The target is a DNA-entry nuclease from Bacillales, possibly a single domain of it.

Target sequence: MSLIDGSVKYDDQGRMKYHPKYHTRHGKRFTEDELIYLCKFWEIDNIRDLSLGLGKTEMTLASRITNLKKSGKYEVYKAMELSD

Starting antibody Fv, numbered sequentially along each chain: VH: QVQLVESGGGVVQPGRSLRLSCASSGFNILFRYMHWVRQPPGKGLEWVAFIFGLANFKYYSDSVKGRFTISRDNSKNTVYLQMNSLRAEDTALYYCARSKERRMSSIPIAYWGQGTLVTVSS VL: EIVLTQSPSSLSASVQDRVTITCRASQVISKYLAWFQQKPGKAPKLLIYAADKLQSGVPSRFRGSGSGTDFTLTISSLQPEDFATYYCQQYYSYPRTFGGGTKVDIK

Co-folded model of the target and the binder:
């Protein structure tokens, strides 16, 4: 999916660059709920939708997943329950 | 049990504003797409807007963009639709609706309220 | 915006008839299509999601099929309670869109 917004810029890999309208949680620490959500849906939802829903750039999400996999925390968060 | 209760509808003149509320219970609105869908009397369904995610991601139909604002108060588990610059064509029964599952994308609407009627006439 | 064209706009049928309703998308939407039933004075009810998956609590006489751009809702043996208007909805892209509806009248 793409956004029709002329102020949105993309990197050379087609990832959406930081935009204050769309990445409203940029620079803020991941909460536990955000990490659980990211890990549960990383392999299910496309990265653009995860980025818009979490308010963090696609690059930030990809880097965070890489680090969580290296530390062994990815599978831990993926197994946790989200309250509903 | 999932419940969605809309309120705030009424009769208003063109150019005026209304604010609709959707009081929700039985689930956390943060983790669902919450939608407004409207139906003019005797006509079909028209999707209006949704709000989703921990970052309040919002999207609007072209017919309301710039005039309507979807928002929510998570402490009250309530979604709002602020409708400004109302026009006769905005006359409709306005439904609040919830997505089927906790997902960011590619999921259907599954639960609906009973609607609140907005009539815009001189 | 993805336009959904439903056909027919209305139909009349007898109890136990087989009813077929179609929905055509203006572009490929894979299987991201839902069907809703709406009875007069009531909110819509989800029948089918992912083009062919039956929602919990929906009678098995309802069946969805299709992928890509052409989708079908079939009611294998129409019942008196199936008198309603049926809408398709795509959830492939933003904005979400509905078809124009198909009114099913029962004699």
């Amino acid at each position: 999916m793409s956004l029709i917004d002329g102020s949105v810029k993309y990197d050379d890999q087609g990832r959406m660059k930081y935009h204050p309208k769309y990445h409203t949680r940029h620079g803020k620490r991941f909460t536990e709920d955000e990490l659980i959500y990211l890990c549960k849906f990383w392999e299910i939802d496309n990265i653009r939708d995860l980025s818009l829903g979490l308010g963090k750039t696609e690059m930030t999400l990809a880097s965070r997943i890489t680090n969580l996999k290296k530390s062994g925390k990815y599978e831990v968060y993926k197994a946790m329950e989200l309250s509903d | 049990q999932v419940q969605l209760v809309e309120s705030g509808g009424g009769v208003v003149q063109p150019g005026r504003s209304l604010r609709l509320s959707c009081a929700s219970s039985g689930f956390n609105i943060l983790f669902r797409y919450m939608h407004w869908v409207r139906q003019p009397p005797g006509k079909g369904l028209e999707w209006v807007a949704f709000i989703f995610g921990l970052a309040n991601f919002k999207y609007y139909s072209d017919s309301v963009k710039g005039r309507f604002t979807i928002s929510r108060d998570n402490s009250k588990n309530t979604v709002y639709l602020q409708m400004n610059s109302l026009r006769a064509e905005d006359t409709a029964l306005y439904y609040c609706a919830r997505s089927k599952e906790r997902r960011m994308s590619s999921i259907p609407i599954a639960y609906w309220g009973q609607g609140t009627l907005v009539t815009v006439s001189s | 915006e993805i336009v959904l064209t439903q056909s027919p706009s209305s139909l009349s049928a007898s109890v136990q008839d087989r009813v077929t309703i179609t929905c055509r998308a203006s572009q490929v939407i894979s299987k991201y299509l839902a069907w809703f039933q709406q009875k007069p004075g009531k909110a819509p009810k989800l029948l089918i999601y992912a083009a062919d998956k039956l929602q919990s609590g929906v009678p098995s006489r309802f069946r969805g099929s299709g992928s890509g751009t052409d989708f079908t809702l079939t009611i294998s043996s129409l019942q008196p309670e199936d008198f309603a208007t049926y809408y398709c909805q795509q959830y492939y892209s933003y904005p979400r869109t509905f078809g124009g509806g198909t009114k099913v009248d029962i004699k």

All structures and binding outcomes here are computed predictions, not measurements.

## Candidate 1

Are heavy F52R, L54Y and R102M, with light S93F, expected to enhance or reduce affinity?

Prediction: They are expected to reduce it sharply. In the starting design, CDR-H2 residue F52 rests on target G53, while heavy L54 packs against target D33 and E34 and bonds backbone to backbone with target G53. Heavy R102 grips the target's tail, L82 to D84, and light S93 grazes target M1. The variant cannot be placed reliably, and no single change can be blamed.

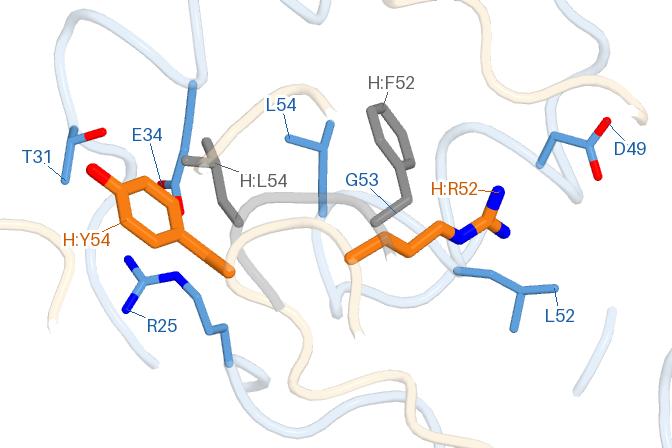
Heavy L54Y and F52R near target E34, D49 and G53, with old side chains gray, new ones orange and target residues blue. In every panel, a dashed line is a polar contact in that particular model; the text follows the consensus of the predictions, so the two can differ.

## Candidate 2

Does binding get worse or better with heavy F31R?

Prediction: Most likely neither. In CDR-H1, F31 lies against target Y37 and L82. Arginine instead meets target F41 and forms a salt bridge with D45. The binder shifts, gaining contacts at target D49 and L54 but losing some at D84 and L3, apparently an even trade. The starting design remains the running best.

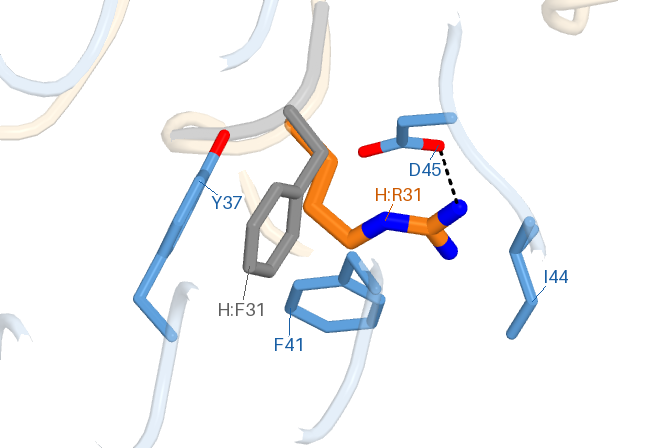
Heavy F31R near target Y37, F41 and D45, with the old binder laid onto the new pose.

## Candidate 3

Would heavy N28Y be a step backward?

Prediction: Yes, modelled binding worsens. N28, in CDR-H1, sits against the target's last residue, D84. With tyrosine, no dependable pose emerges. A large ring may suit this charged chain end less well than a small amide.

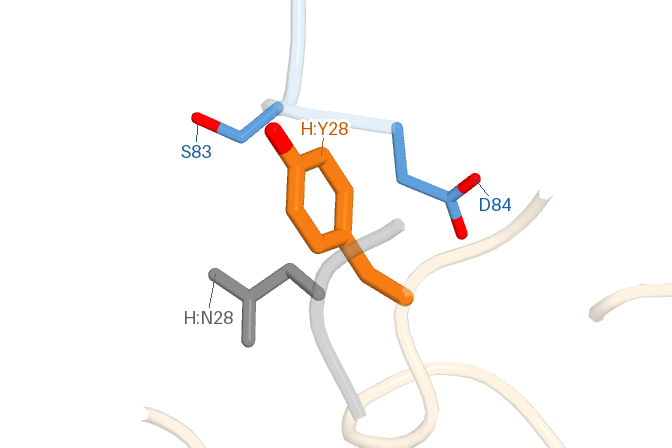
Heavy N28Y beside target S83 and D84.

## Candidate 4

Do heavy G53R and L54I favour or disfavour binding?

Prediction: They are expected to disfavour it strongly. Heavy G53 only brushes target G53, but its neighbour, heavy L54, hydrogen-bonds to that residue's backbone. The variant has no convincing pose. A long arginine or a branch close to the backbone could each disturb this approach of the two main chains.

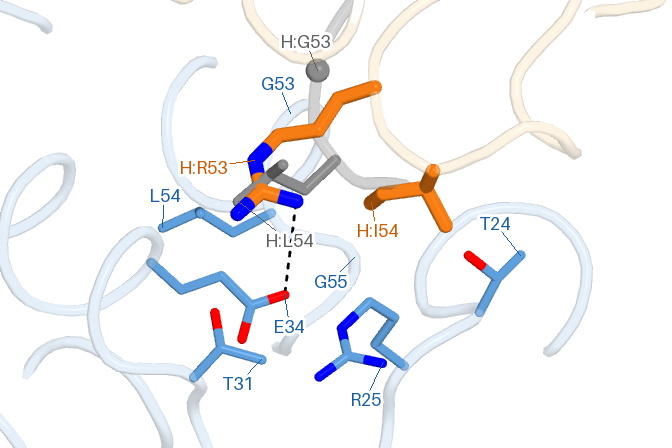
Heavy L54I and G53R near target E34, G53 and L54.

## Candidate 5

Should heavy F31K and A55F raise or lower affinity?

Prediction: They are expected to lower it greatly. Heavy F31 loses the ring that covers target Y37 and L82. Heavy A55, in CDR-H2, nestles against target L54, with hydrogen bonds involving backbone to target T24 and G53. The new pose is uncertain. Since a positive charge is tolerated at heavy 31 in candidate 2, the bulky F55 is the likelier cause.

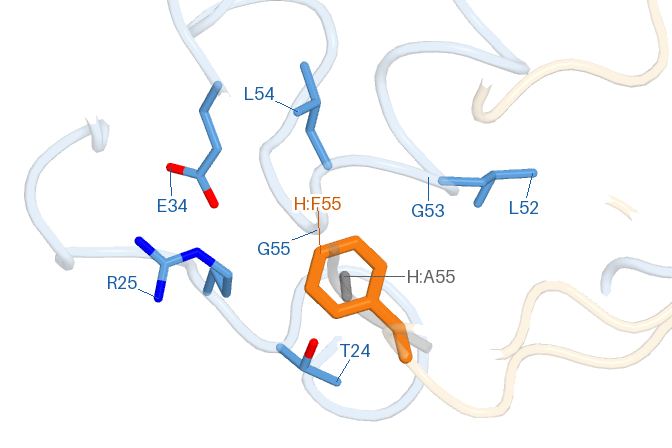
Heavy A55F near target T24, G53 and L54.

## Candidate 6

Is binding worse or better with heavy A55L alone?

Prediction: Much worse, most likely. This single change leaves the binder without a trustworthy pose. Alanine lets the loop come close to target T24, G53 and L54, and leucine probably needs more room than that allows, even with a hydrophobic partner nearby.

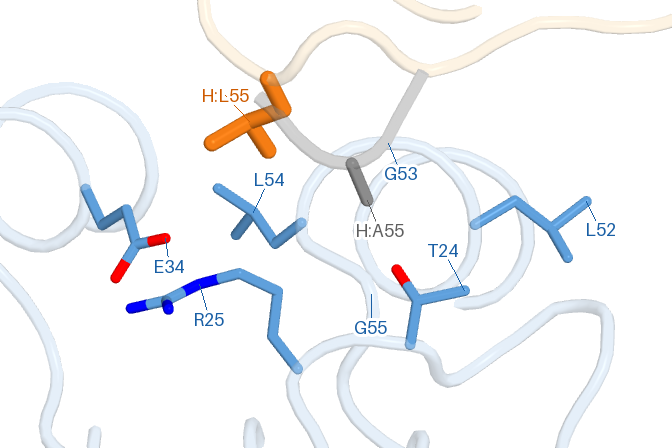
Heavy A55L near target T24, G53 and L54.

## Candidate 7

Would heavy R102W and R103I set the binder back?

Prediction: Yes, computed binding weakens. These CDR-H3 arginines form salt bridges, R102 with target D84 and R103 with D45, and R103 also leans on target F41 and I44. The replacements cannot be positioned with confidence. Removing both positive charges plausibly costs something on this acidic surface, though their separate effects are unknown.

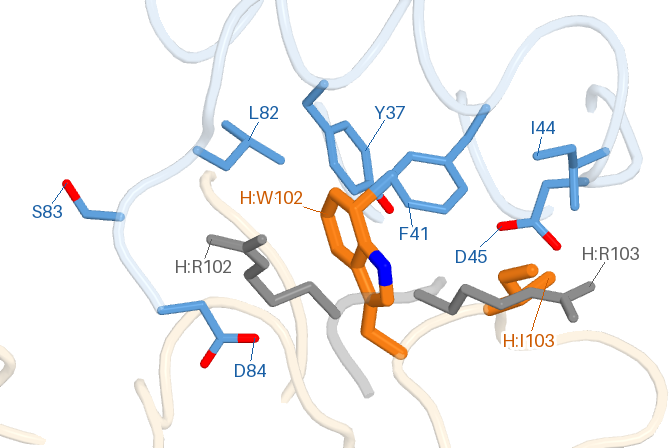
Heavy R102W and R103I near target F41, D45 and D84.

## Candidate 8

Does heavy Y59M help or hinder binding?

Prediction: It is expected to do neither. Y59, in CDR-H2, packs against target L3, which methionine hardly reaches. Elsewhere, heavy R102 swaps its salt bridge from target D84 to D45 and gains F41, while heavy R32 lets go of D84. These shifts may offset one another. The running best is still the starting design.

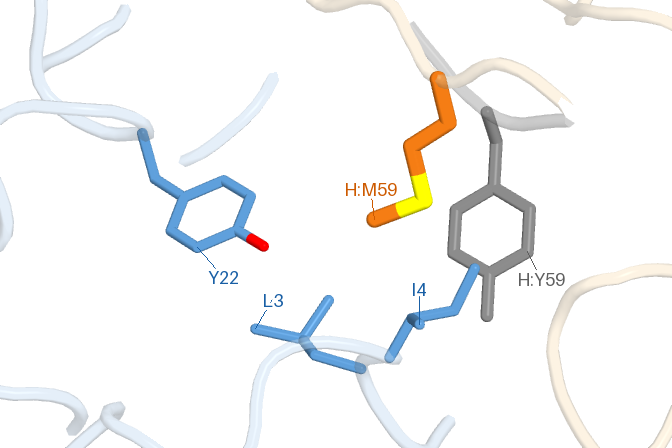
Heavy Y59M near target L3, I4 and Y22.

## Candidate 9

Are heavy Y33F and light Y91D expected to enhance or reduce affinity?

Prediction: They are expected to enhance it, and both carry forward into a new running best. Heavy Y33, in CDR-H1, has no stable contact, and phenylalanine only skims target D49. Light 91, in CDR-L3, grazes target M1 before and after.

The gain therefore seems indirect, and belongs to the pair. Heavy F31 gains target F41, heavy F52 gains D49, and heavy L54 gains target L54, while heavy N28, R32 and R102 lose contacts with D84. Packing on the helices may be worth more than salt bridges to the tail.

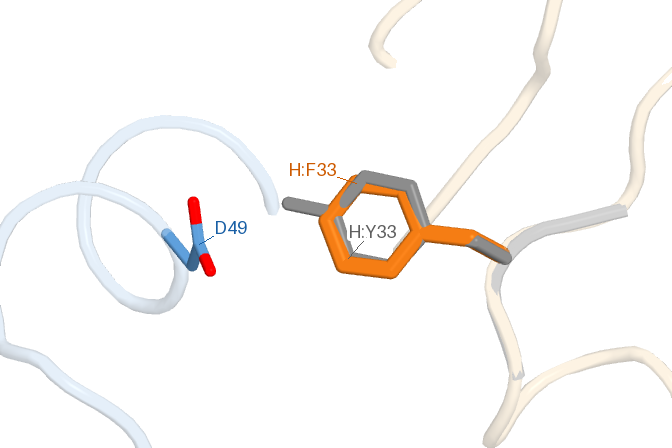
Heavy Y33F near target D49, with the old binder laid onto the new pose.

## Candidate 10

Does binding get worse or better with heavy F52N, M104K and I107R plus light P95A?

Prediction: Far worse, most likely. In the running best, heavy F52 covers target D49 and G53, and heavy M104 shares a backbone hydrogen bond with target I44. Heavy I107 and light P95 lightly touch target D49 and I4, respectively. No reliable pose survives. Losing the F52 ring is one possible cause among the four changes.

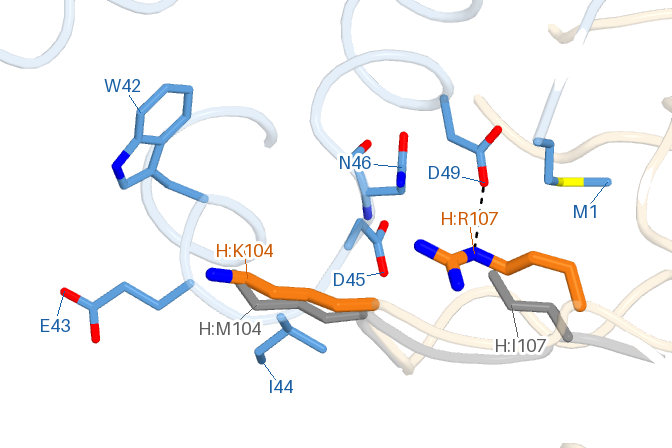
Heavy M104K and I107R near target I44, D45 and D49.

## Candidate 11

Would heavy Y59R and light Y92E be a step backward?

Prediction: Yes, a large one in modelled binding. Heavy Y59 now packs on target L3 and hydrogen-bonds to the I4 backbone. Arginine abandons both for packing and a hydrogen bond at target Y22. Light 92, in CDR-L3, goes from brushing target M1 and S2 to brushing only S2. Heavy F52 also loses target D49, and heavy L54 loses target L54. The new bond apparently cannot repay this looser fit.

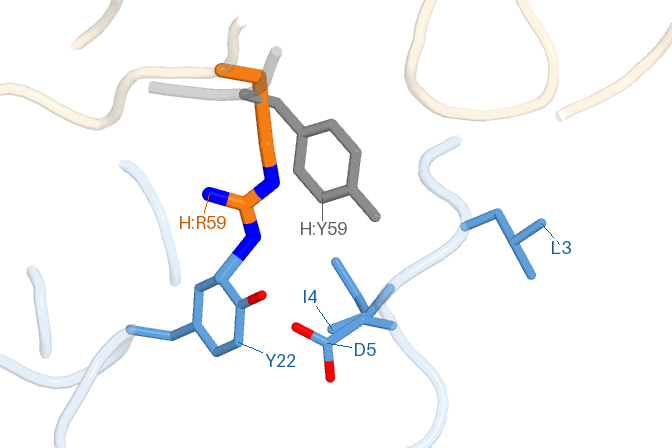
Heavy Y59R near target L3, I4 and Y22.

## Candidate 12

Do heavy F52Y and A55E favour or disfavour binding?

Prediction: They are expected to disfavour it heavily. The first adds a hydroxyl to the ring over target D49 and G53, and the second puts a longer, charged side chain against target L54. The pose becomes unreliable. This fits a shortage of room at heavy 55, although the tyrosine may contribute.

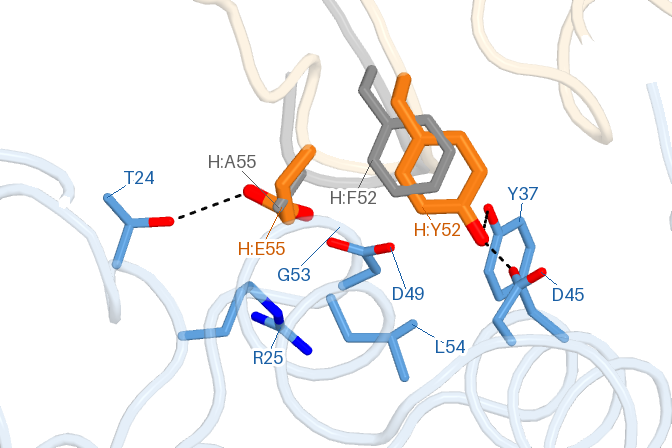
Heavy A55E and F52Y near target D49, G53 and L54.

## Candidate 13

Should heavy F31Y, R103Q, M104K and I107Y raise or lower affinity?

Prediction: They are expected to raise it, and all four join the running best. Heavy Y31 keeps target Y37 and L82, gives up F41, and hydrogen-bonds to the S83 backbone. In CDR-H3, I107 merely skims target D49, whereas Y107 packs on D45 and D49 and hydrogen-bonds to D45 and the N46 backbone.

Heavy R103 is by now only loosely engaged, as is its replacement, and K104 loses the backbone bond to target I44. Light Y92 and Y94 gain packing on target M1 and L52, respectively. The new tyrosines, combining ring surface with hydrogen bonding, are plausible contributors, but neither is tested alone.

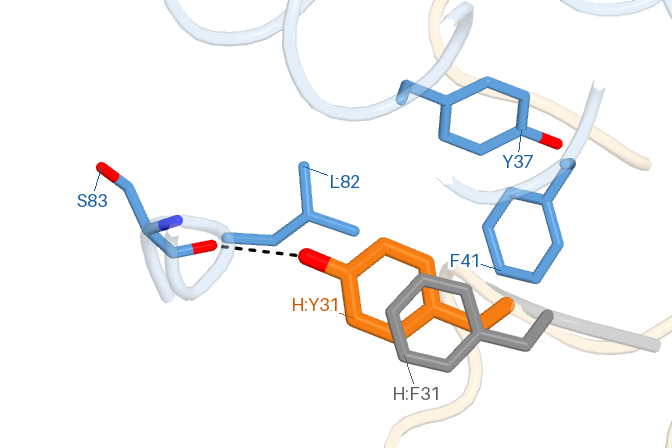
Heavy F31Y near target Y37, F41, L82 and S83.

## Candidate 14

Is binding worse or better with heavy G53S?

Prediction: Worse, most likely. Glycine just touches target Y37 and G53. Serine hydrogen-bonds to both, and light Y94 gains backbone bonds to target S2 and I4, yet heavy L54 loses its packing on target L54. As with arginine in candidate 4, a side chain here may disturb the loop's fit, so extra hydrogen bonds need not help.

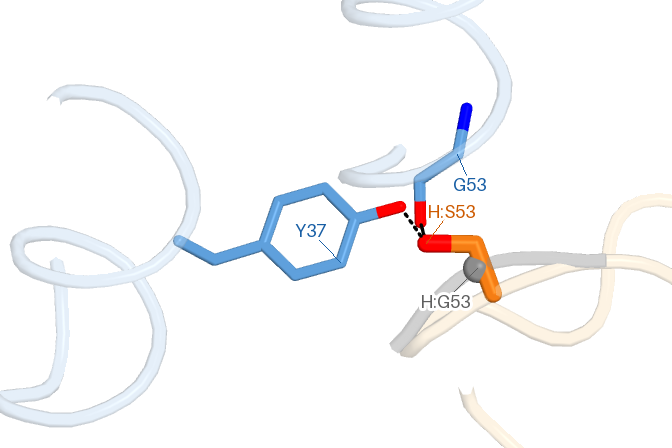
Heavy G53S beside target Y37 and G53.

## Candidate 15

Would heavy R32Y set the binder back?

Prediction: No, modelled binding takes a step forward, and the change enters the running best. Neither side chain at this CDR-H1 position makes a lasting contact with the target. Nearby, heavy N28 gains a hydrogen bond to the target S83 backbone and heavy Y31 packs on S83. Heavy R102 gains target Y37, while heavy Y107 loses packing on D45. Tyrosine may help by positioning its neighbours.

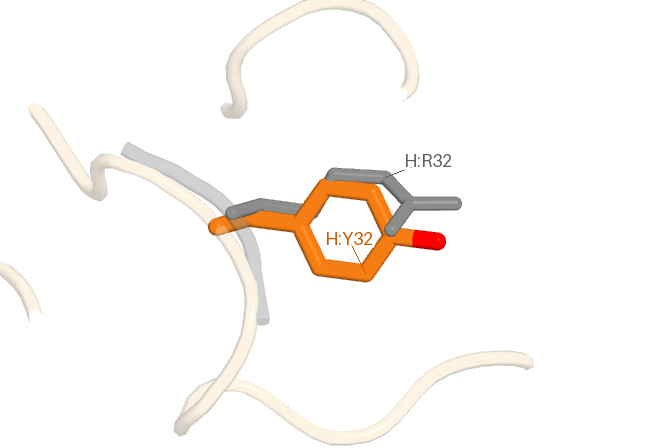
Heavy R32Y, with no target residue close enough to be drawn.

## Candidate 16

Do heavy F52Y and light K53N help or hinder binding?

Prediction: They are expected to hinder it. Heavy Y52 keeps the packing on target D49 and G53 and adds hydrogen bonds to Y37 and D45, while heavy R102 shifts its packing from Y37 to D45. Light 53, in CDR-L2, makes no sustained contact either way. Burying the hydroxyl may cost more than its bonds return, though the light change cannot be ruled out.

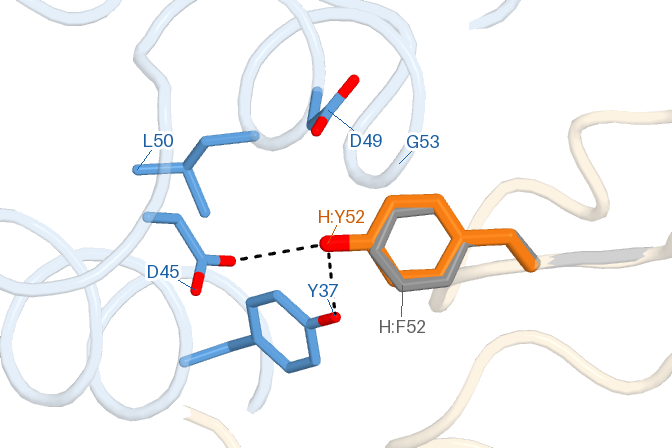
Heavy F52Y near target Y37, D45, D49 and G53.

## What the predictions favour

The best design overall is candidate 15, predicted to bind far better than the start. It carries heavy F31Y, R32Y, Y33F, R103Q, M104K and I107Y, with light Y91D.

Final sequence: VH: QVQLVESGGGVVQPGRSLRLSCASSGFNILYYFMHWVRQPPGKGLEWVAFIFGLANFKYYSDSVKGRFTISRDNSKNTVYLQMNSLRAEDTALYYCARSKERQKSSYPIAYWGQGTLVTVSS VL: EIVLTQSPSSLSASVQDRVTITCRASQVISKYLAWFQQKPGKAPKLLIYAADKLQSGVPSRFRGSGSGTDFTLTISSLQPEDFATYYCQQDYSYPRTFGGGTKVDIK

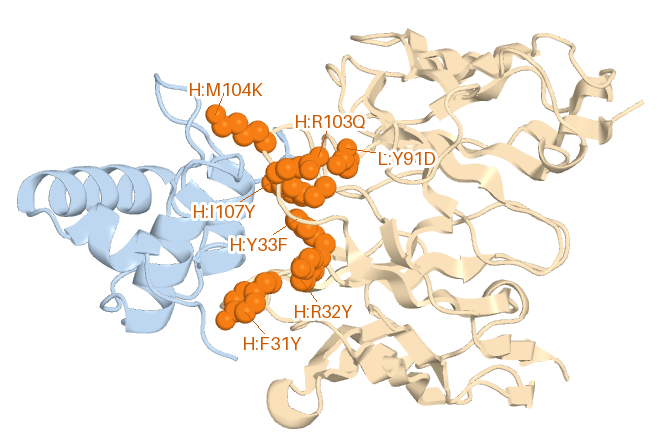
The final complex, with the target pale blue, the binder pale orange and side chains that differ from the start as orange spheres.

The predictions favour a close CDR-H2 fit against the target helix bearing D49 to L54: phenylalanine at heavy 52, glycine at 53, leucine at 54 and alanine at 55. The last two bond to the backbone of target G53, and heavy F57 covers target Y22 and L52.

Around this core, they favour tyrosines that both pack and hydrogen-bond. Heavy Y31 meets target Y37, L82 and S83, and heavy Y107 meets N46 and D49. Heavy Y59 and light Y92 and Y94 hold the target's N-terminus, although methionine is tolerated at heavy 59. Heavy R102 supplies positive charge for target D45 while lying on Y37 and F41. Tyrosine at heavy 32 appears to help indirectly, and salt bridges to target D84 seem dispensable.

The predictions argue against enlarging heavy 28, 53 or 55 and, less certainly, against replacing heavy F52 or R102. Above all, they disfavour new polar contacts that come at the expense of packing on the target's helices.